# Mutations at the interface of a minibinder with a YjcQ family protein

The target was a YjcQ family protein from Sporomusaceae.

Target sequence: MRSDLLLKLTQTHLENQDGPWENVSLTGPHDLILIRLCQAQQTQQNFKAINAAALGFDPRIFSMALKYLEKQGYLKGVVYTYQEDDPYPTNVDLSQAQVTAAGEAYEKKLG

Starting binder sequence: SNSWLEFLKSFDDEDAKNFLKWGIESFDEKARRELEERGEISRRTREMGLNYALVLEEYEKRMAQ

In silico complex, binder last:
């Protein structure tokens, strides 16, 4: 599971003294997605701008991160679409989704 | 700061390996396209790649135990 570009980026970063790398690199997809959902919900915006491509995630990672958030009770109302013989959702619909009070409380702890 | 690791640990090892594989493949494709089209990799894509590299290193340490 190796990439020449990935290796070069790692080496360049270690040699570079730029900015705060540490905290951004370890934030998981579930936390990044929840932060965006909370921001949209608090400003009463829909979730159209929050999708795999916009956040830079593989669609399957994005979908399973949403499932994680629902399992934790932080999010509800996501609709998942599956294709035959694929155990991972191929599409998600957030139009009826809502961040729960527990989800908003958790997001505040992320800082 | 091991939020990615928490995410991966909530899945079985096969799923976690797939997620890392797909994330790195997605990064590689996007980075190569940006190099071809713009001559450089954007900051956002570079950060994405560095995230996966660090998570992969940490995940491999845990799997070796």
């Amino acid at each position: 599971m190796r990439s020449d570009l990935l290796l070069k980026l790692t080496q360049t970063h270690l040699e570079n003294q730029d900015g705060p790398w540490e905290n951004v690199s370890l934030t998981g997809p579930h936390d990044l997605i929840l932060i965006r959902l909370c921001q949209a919900q608090q400003t009463q915006q829909n979730f159209k701008a929050i999708n795999a491509a916009a956040l830079g995630f593989d669609p399957r990672i994005f979908s399973m991160a949403l499932k994680y958030l629902e399992k934790q009770g932080y999010l509800k109302g996501v609709v998942y679409t599956y294709q035959e013989d694929d155990p991972y959702p191929t599409n998600v619909d957030l139009s009826q989704a809502q961040v729960t009070a527990a989800g908003e409380a958790y997001e505040k702890k992320l800082g | 700061s091991n939020s990615w690791l928490e995410f991966l640990k909530s899945f079985d090892d096969e799923d976690a390996k797939n997620f890392l594989k797909w994330g790195i493949e997605s990064f590689d494709e996007k980075a190569r396209r940006e190099l071809e089209e713009r001559g450089e990799i954007s900051r956002r894509t570079r950060e994405m790649g560095l995230n996966y590299a660090l998570v992969l290193e940490e995940y491999e340490k845990r799997m070796a135990q």

All structures and outcomes described here came from computational prediction, and none was measured in an experiment.

## Binder helices 1 and 2 and their connecting loop

Trial 1 introduced F11I into the starting design, the initial template, at a loop residue that rested against target Met64. The mutation was predicted to weaken binding greatly. The binder could not be placed reliably, perhaps because a side chain branched close to the backbone suited this loop poorly.

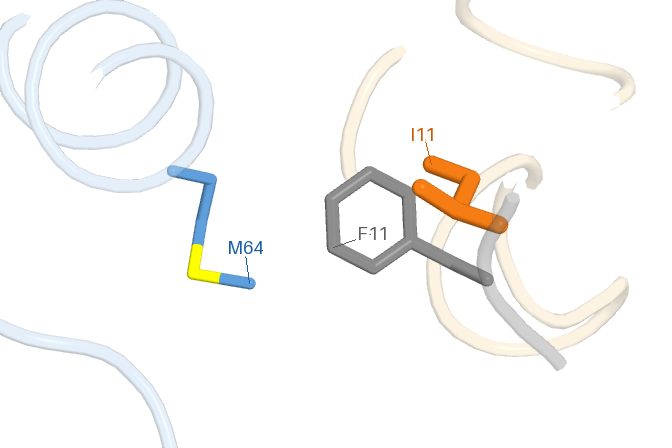
F11I beside target Met64, with the old side chain in gray, the new one in orange and the target in blue. Dashes in these pictures mark polar contacts in a single prediction; some don't hold up in repeat predictions, and the text doesn't count them.

In trial 2, K17M replaced a helix 2 lysine that grazed target Met1. Predicted binding was essentially unchanged, and the template was retained. The methionine did settle against target Met1, but this nonpolar contact apparently added little.

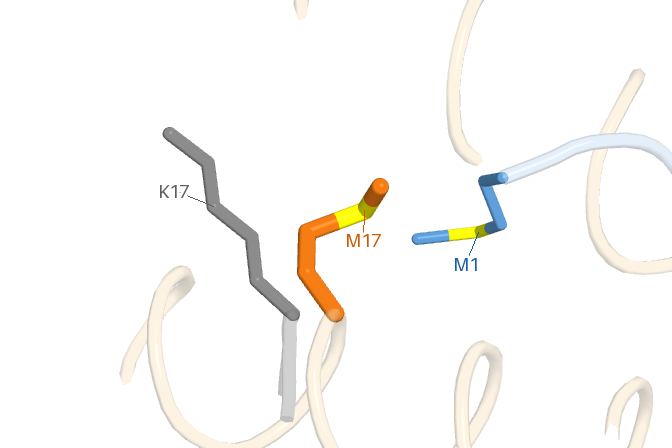
K17M beside target Met1.

Trial 3 returned to the loop phenylalanine next to target Met64, with F11Q. No appreciable effect on binding was predicted, so the template stood. Glutamine only brushed target Met64 and Tyr68, while binder Trp4 gained contact with target Phe57. An aromatic ring thus seemed dispensable here, which suggested that isoleucine's shape had been the difficulty.

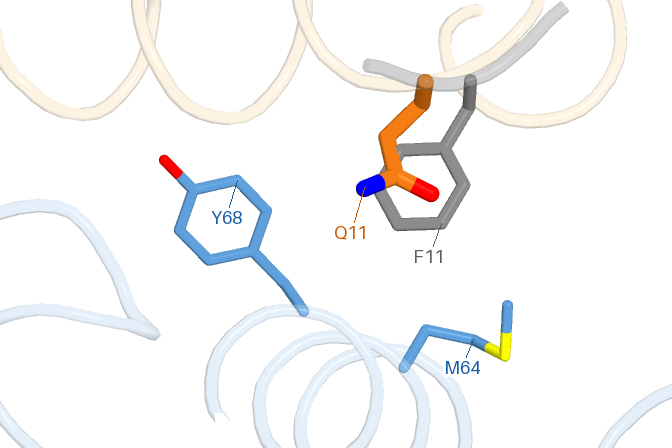
F11Q with target Met64 and Tyr68.

In trial 4, W22R removed a helix 2 tryptophan lying against target Asp58, Arg60 and Tyr88. This was predicted to impair binding and was not kept. The arginine contacted target Arg60 and Ile61, and binder Phe19 lost contact with target Tyr88. Repulsion between the two arginines and the loss of aromatic packing were plausible causes.

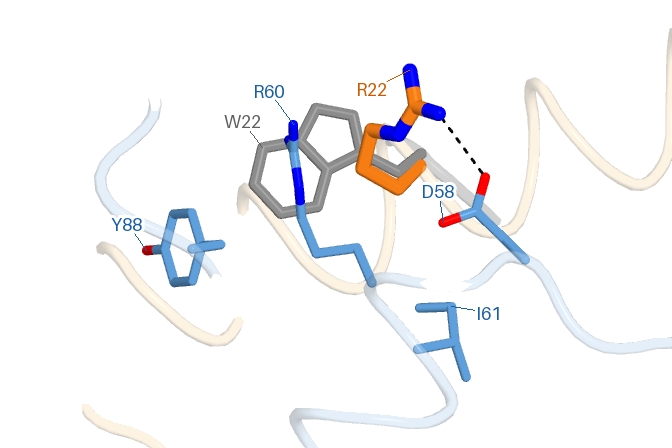
W22R among target Asp58, Arg60, Ile61 and Tyr88.

Trial 5 tested D15L at a helix 2 aspartate that lay against target Tyr88 and hydrogen-bonded to it. Binding was predicted to weaken sharply, and the mutation was discarded. No dependable arrangement of the complex emerged, possibly because a leucine side chain cannot supply that hydrogen bond.

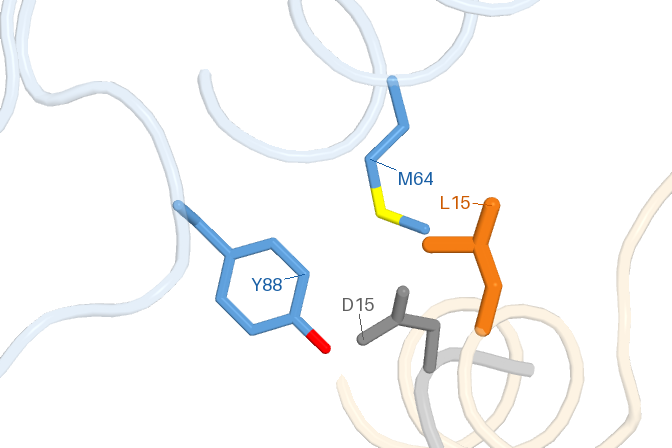
D15L with target Met64 and Tyr88.

Trial 6 made W4K in helix 1. The tryptophan had covered target Leu26 through Pro29 and Ile61, with hydrogen bonds to the target backbone at Leu26 and Thr27. Lysine was predicted to weaken binding, and the template stayed as it was. The binder's placement became uncertain, and a slender, charged chain was probably a poor substitute for the broad indole ring.

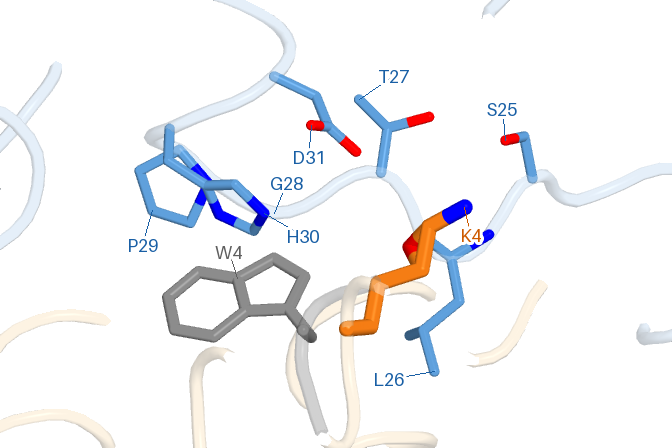
W4K alongside target residues Ser25 through Asp31.

## The target's N-terminal region and the patch around its Arg60

In trial 7, A31M lengthened a helix 2 residue that just reached target Leu5. Predicted binding stayed level, and the mutation was not adopted. Methionine made fuller contact with that leucine, and binder Leu56 met target Arg2, but binder Arg46 left target Leu9. These changes may have offset one another.

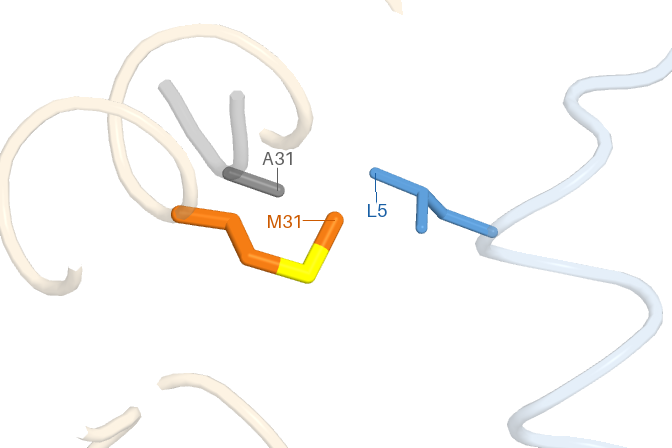
A31M beside target Leu5.

Trial 8 introduced I24K where a helix 2 isoleucine nestled against target Met1 and Leu6. The mutation was predicted to impair binding severely and was dropped. No reliable binding geometry was found, consistent with the cost of placing a charge among nonpolar side chains.

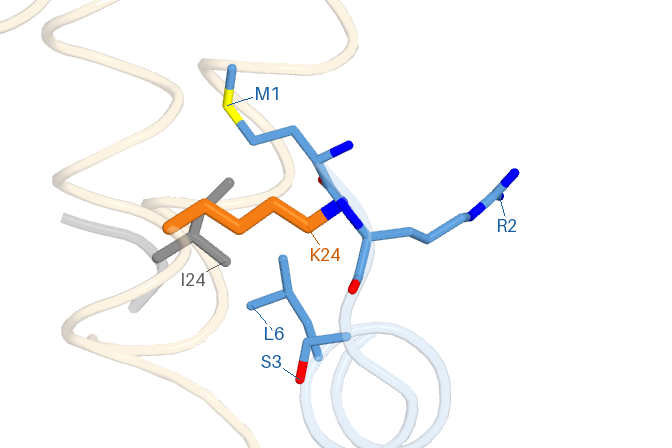
I24K, superimposed on the template's pose, with target Met1, Arg2, Ser3 and Leu6.

With W22F, trial 9 revisited the tryptophan that touched target Asp58, Arg60 and Tyr88. This mutation was predicted to strengthen binding greatly, and the variant became the template. Phenylalanine kept those partners and added target Ile61, which binder Phe19 relinquished, while binder Asn18 came against target Tyr88. The smaller ring probably fitted the patch better, preserving aromatic packing without the charge that arginine had brought.

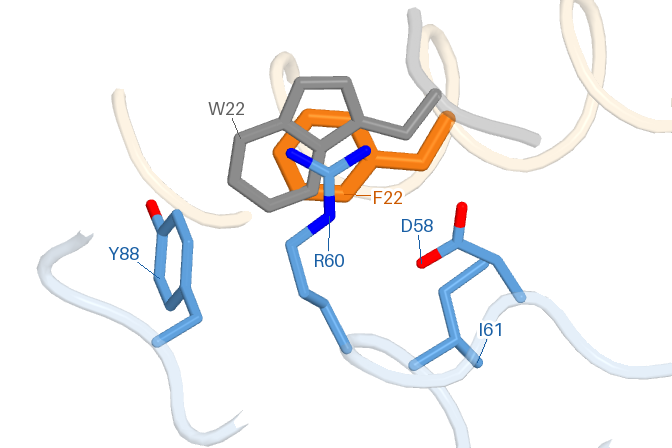
W22F among target Asp58, Arg60, Ile61 and Tyr88.

## The interface margins along binder helices 2 and 3

Trial 10 made R32I at a helix 2 arginine that leaned on target Leu5. It was predicted to weaken binding and was set aside. Isoleucine found no lasting partner, and the binder shifted. Binder Ser10 and Phe19 gained contacts, but binder Ser3 and Trp4 lost hydrogen bonds to the target backbone at Gly28 and Leu26, respectively, which may have outweighed the gains.

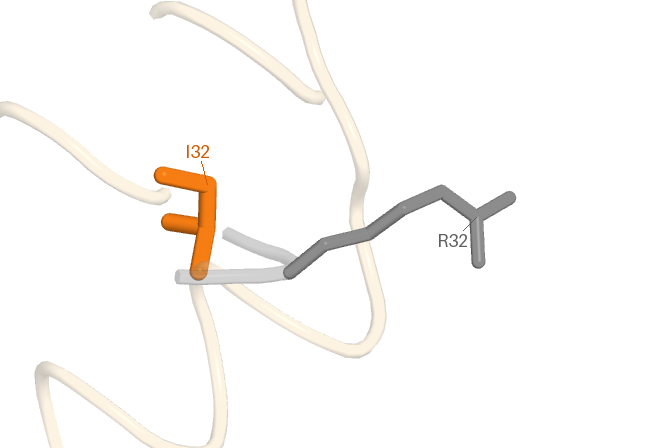
R32I, with the old binder superimposed on the new pose and no target residue near enough to draw.

In trial 11, R44K exchanged a helix 3 arginine that, in this template, only skimmed target Ala54, Leu55 and Gly56. Lysine was predicted to improve binding and joined W22F in the template. It made no persistent contact with the target, so the contacts did not explain the gain.

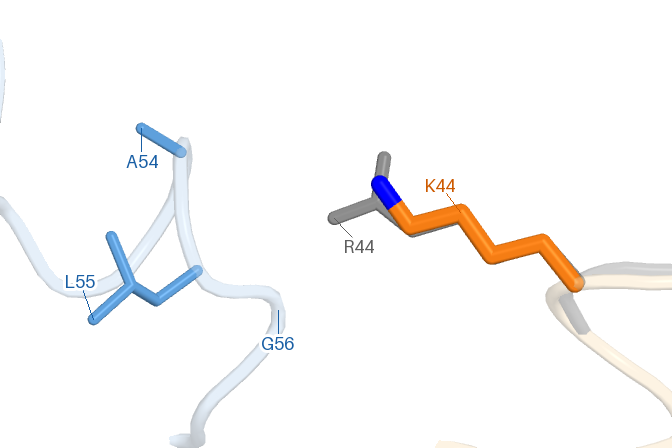
R44K near target Ala54, Leu55 and Gly56.

Trial 12 applied K30N to a helix 2 lysine with no consistent target partner. Binding was predicted to weaken, and lysine was retained. Asparagine likewise had no partner, although binder Met48 gained contact with target Phe57. The contacts offered no clear cause, but asparagine's lower tendency to form helices may have contributed.

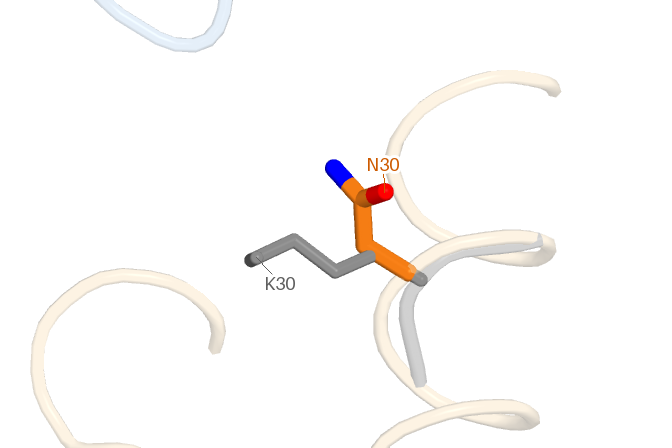
K30N, with no target residue near enough to draw.

Trial 13 tested L56Y at a helix 3 leucine adjoining target Met1. The prediction showed little difference in binding, leaving the template unchanged. Tyrosine held the same contact, and binder Lys21 also settled against target Met1. The site seemed to accommodate a larger side chain without rewarding it.

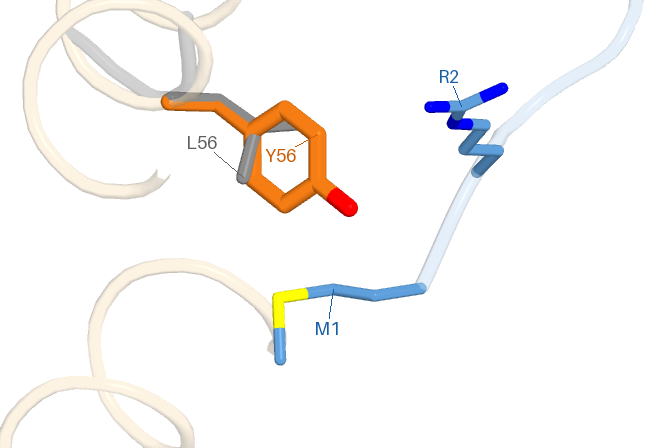
L56Y with target Met1 and Arg2.

## Contacts with target Met64, Met1 and Leu5

Trial 14 repeated F11I in the template carrying W22F and R44K, where the phenylalanine still met target Met64. Once again it was predicted to impair binding greatly and was rejected. Isoleucine made no stable target contact. Despite new contacts from binder Ser3 and Phe19, binder Trp4 lost its backbone hydrogen bond to target Leu26 and its contact with Ile61, and binder Phe7 parted from target Pro29. Branching in the loop may therefore have disturbed the seating of helix 1.

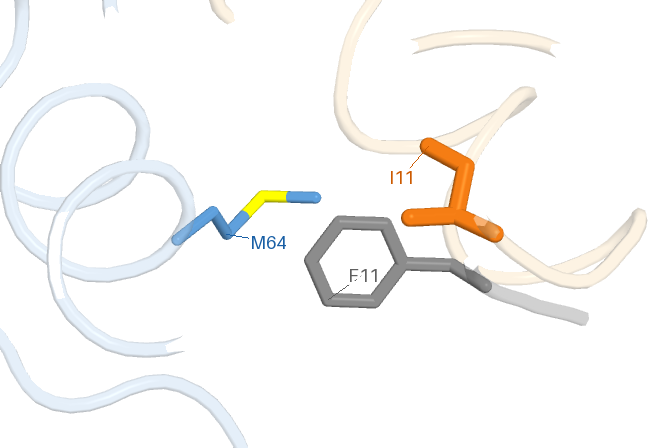
F11I in the later template, beside target Met64.

In trial 15, K21V replaced a helix 2 lysine in faint contact with target Met1. Valine was predicted to weaken binding and was not carried forward. It touched that methionine just as lightly, while binder Asp28 gained contact with target Ser3. The loss had no evident source in the contacts, though valine is generally less favorable in helices.

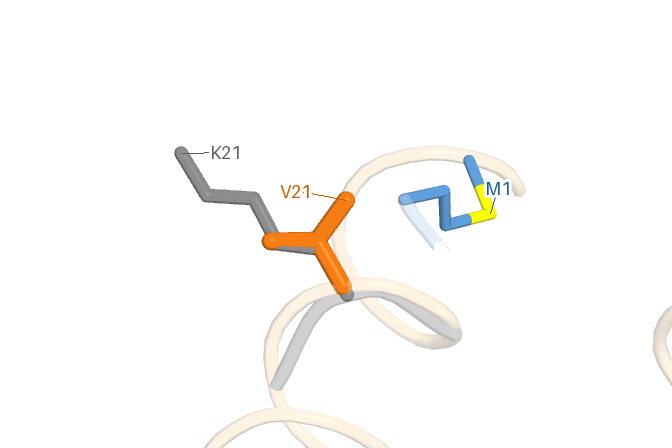
K21V beside target Met1.

Trial 16 made A31V at the alanine bordering target Leu5. The mutation was predicted to impair binding, so alanine remained. Valine pressed against that leucine, but binder Phe27 lost its own contact with it. Since flexible methionine had been tolerated, valine's branched shape may have crowded its neighbor or strained the helix.

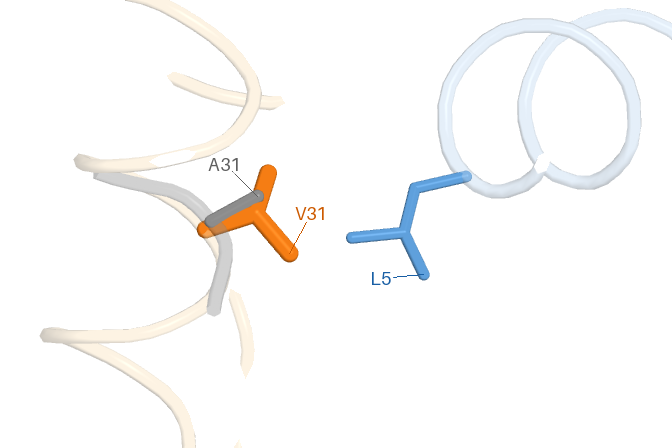
A31V beside target Leu5.

## Polar residues facing target Tyr88, Tyr68 and Ser3

Trial 17 introduced N18L at a helix 2 asparagine that sat against target Tyr88 and shared a hydrogen bond with it. Binding was predicted to weaken drastically, and the template was kept. The complex could not be modelled with confidence. As with D15L, the likely cause was the removal of a polar partner for this tyrosine.

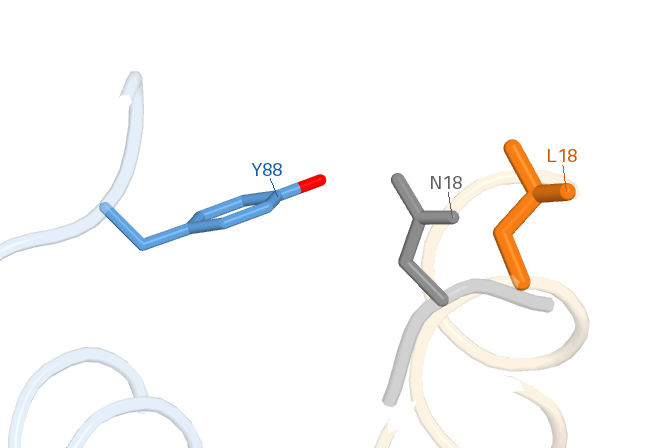
N18L, superimposed on the template's pose, with target Tyr88.

In trial 18, S10T added a methyl group to a helix 1 serine abutting target Tyr68. This was predicted to impair binding greatly and was not adopted. Threonine still met the tyrosine, leaving the size of the effect unexplained, although space there may have been tight.

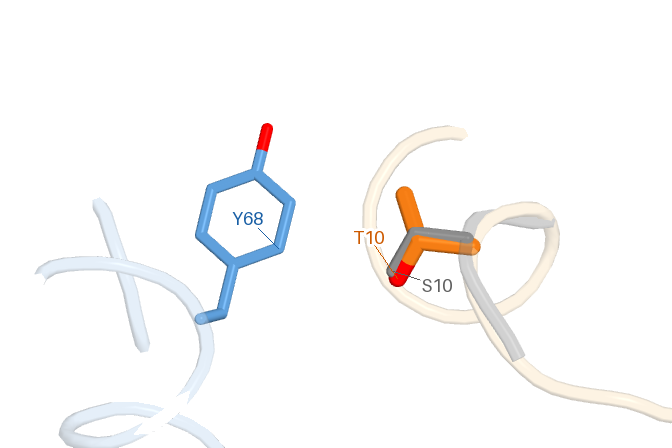
S10T beside target Tyr68.

Trial 19 tested D28E at a helix 2 aspartate that scarcely reached target Ser3 and Leu5. Glutamate was predicted to strengthen binding and entered the template. It lay against target Ser3 and hydrogen-bonded to it, probably helped by its extra methylene. Elsewhere, binder Glu6 gained a hydrogen bond to target His30 while binder Trp4 and Phe19 lost some contacts, so the benefit may not have been purely local.

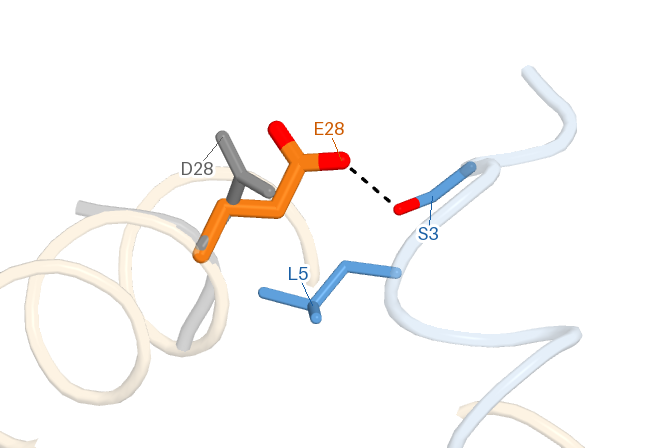
D28E with target Ser3 and Leu5.

## The interface as a whole

The best design combined W22F, R44K and D28E. Its interface was modelled confidently, and it was predicted to bind far more strongly than the starting design.

Final binder sequence: SNSWLEFLKSFDDEDAKNFLKFGIESFEEKARRELEERGEISRKTREMGLNYALVLEEYEKRMAQ

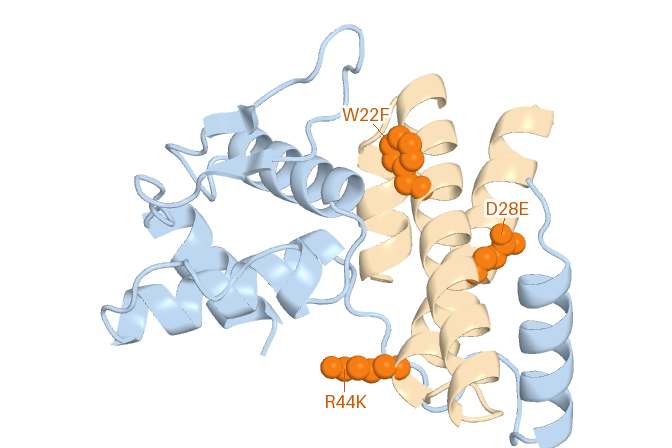
The final complex, with the target in pale blue, the binder in pale orange and side chains differing from the start as orange spheres.

The predictions favored a binder with an aromatic and aliphatic core. Binder Trp4 covered target Leu26 through Pro29, and binder Phe7, Phe19 and Phe22 lined the target helix spanning Arg60 to Tyr68, with phenylalanine preferred to tryptophan at position 22. Binder Ile24 and Phe27 met the target's nonpolar N-terminal region. Of these, the roles of Phe7, Phe19 and Phe27 rested on modelled contacts alone.

Around that core, the predictions favored specific polar residues on the binder: Asp15 and Asn18 to hydrogen-bond with target Tyr88, Glu28 to reach target Ser3, and a small Ser10 against target Tyr68. Lysine was preferred to arginine at binder position 44 for no evident reason. The predictions disfavored positive charge at binder positions 4, 22 and 24, leucine at 15 and 18, asparagine at 30, and the β-branched side chains tried at 10, 11, 21, 31 and 32.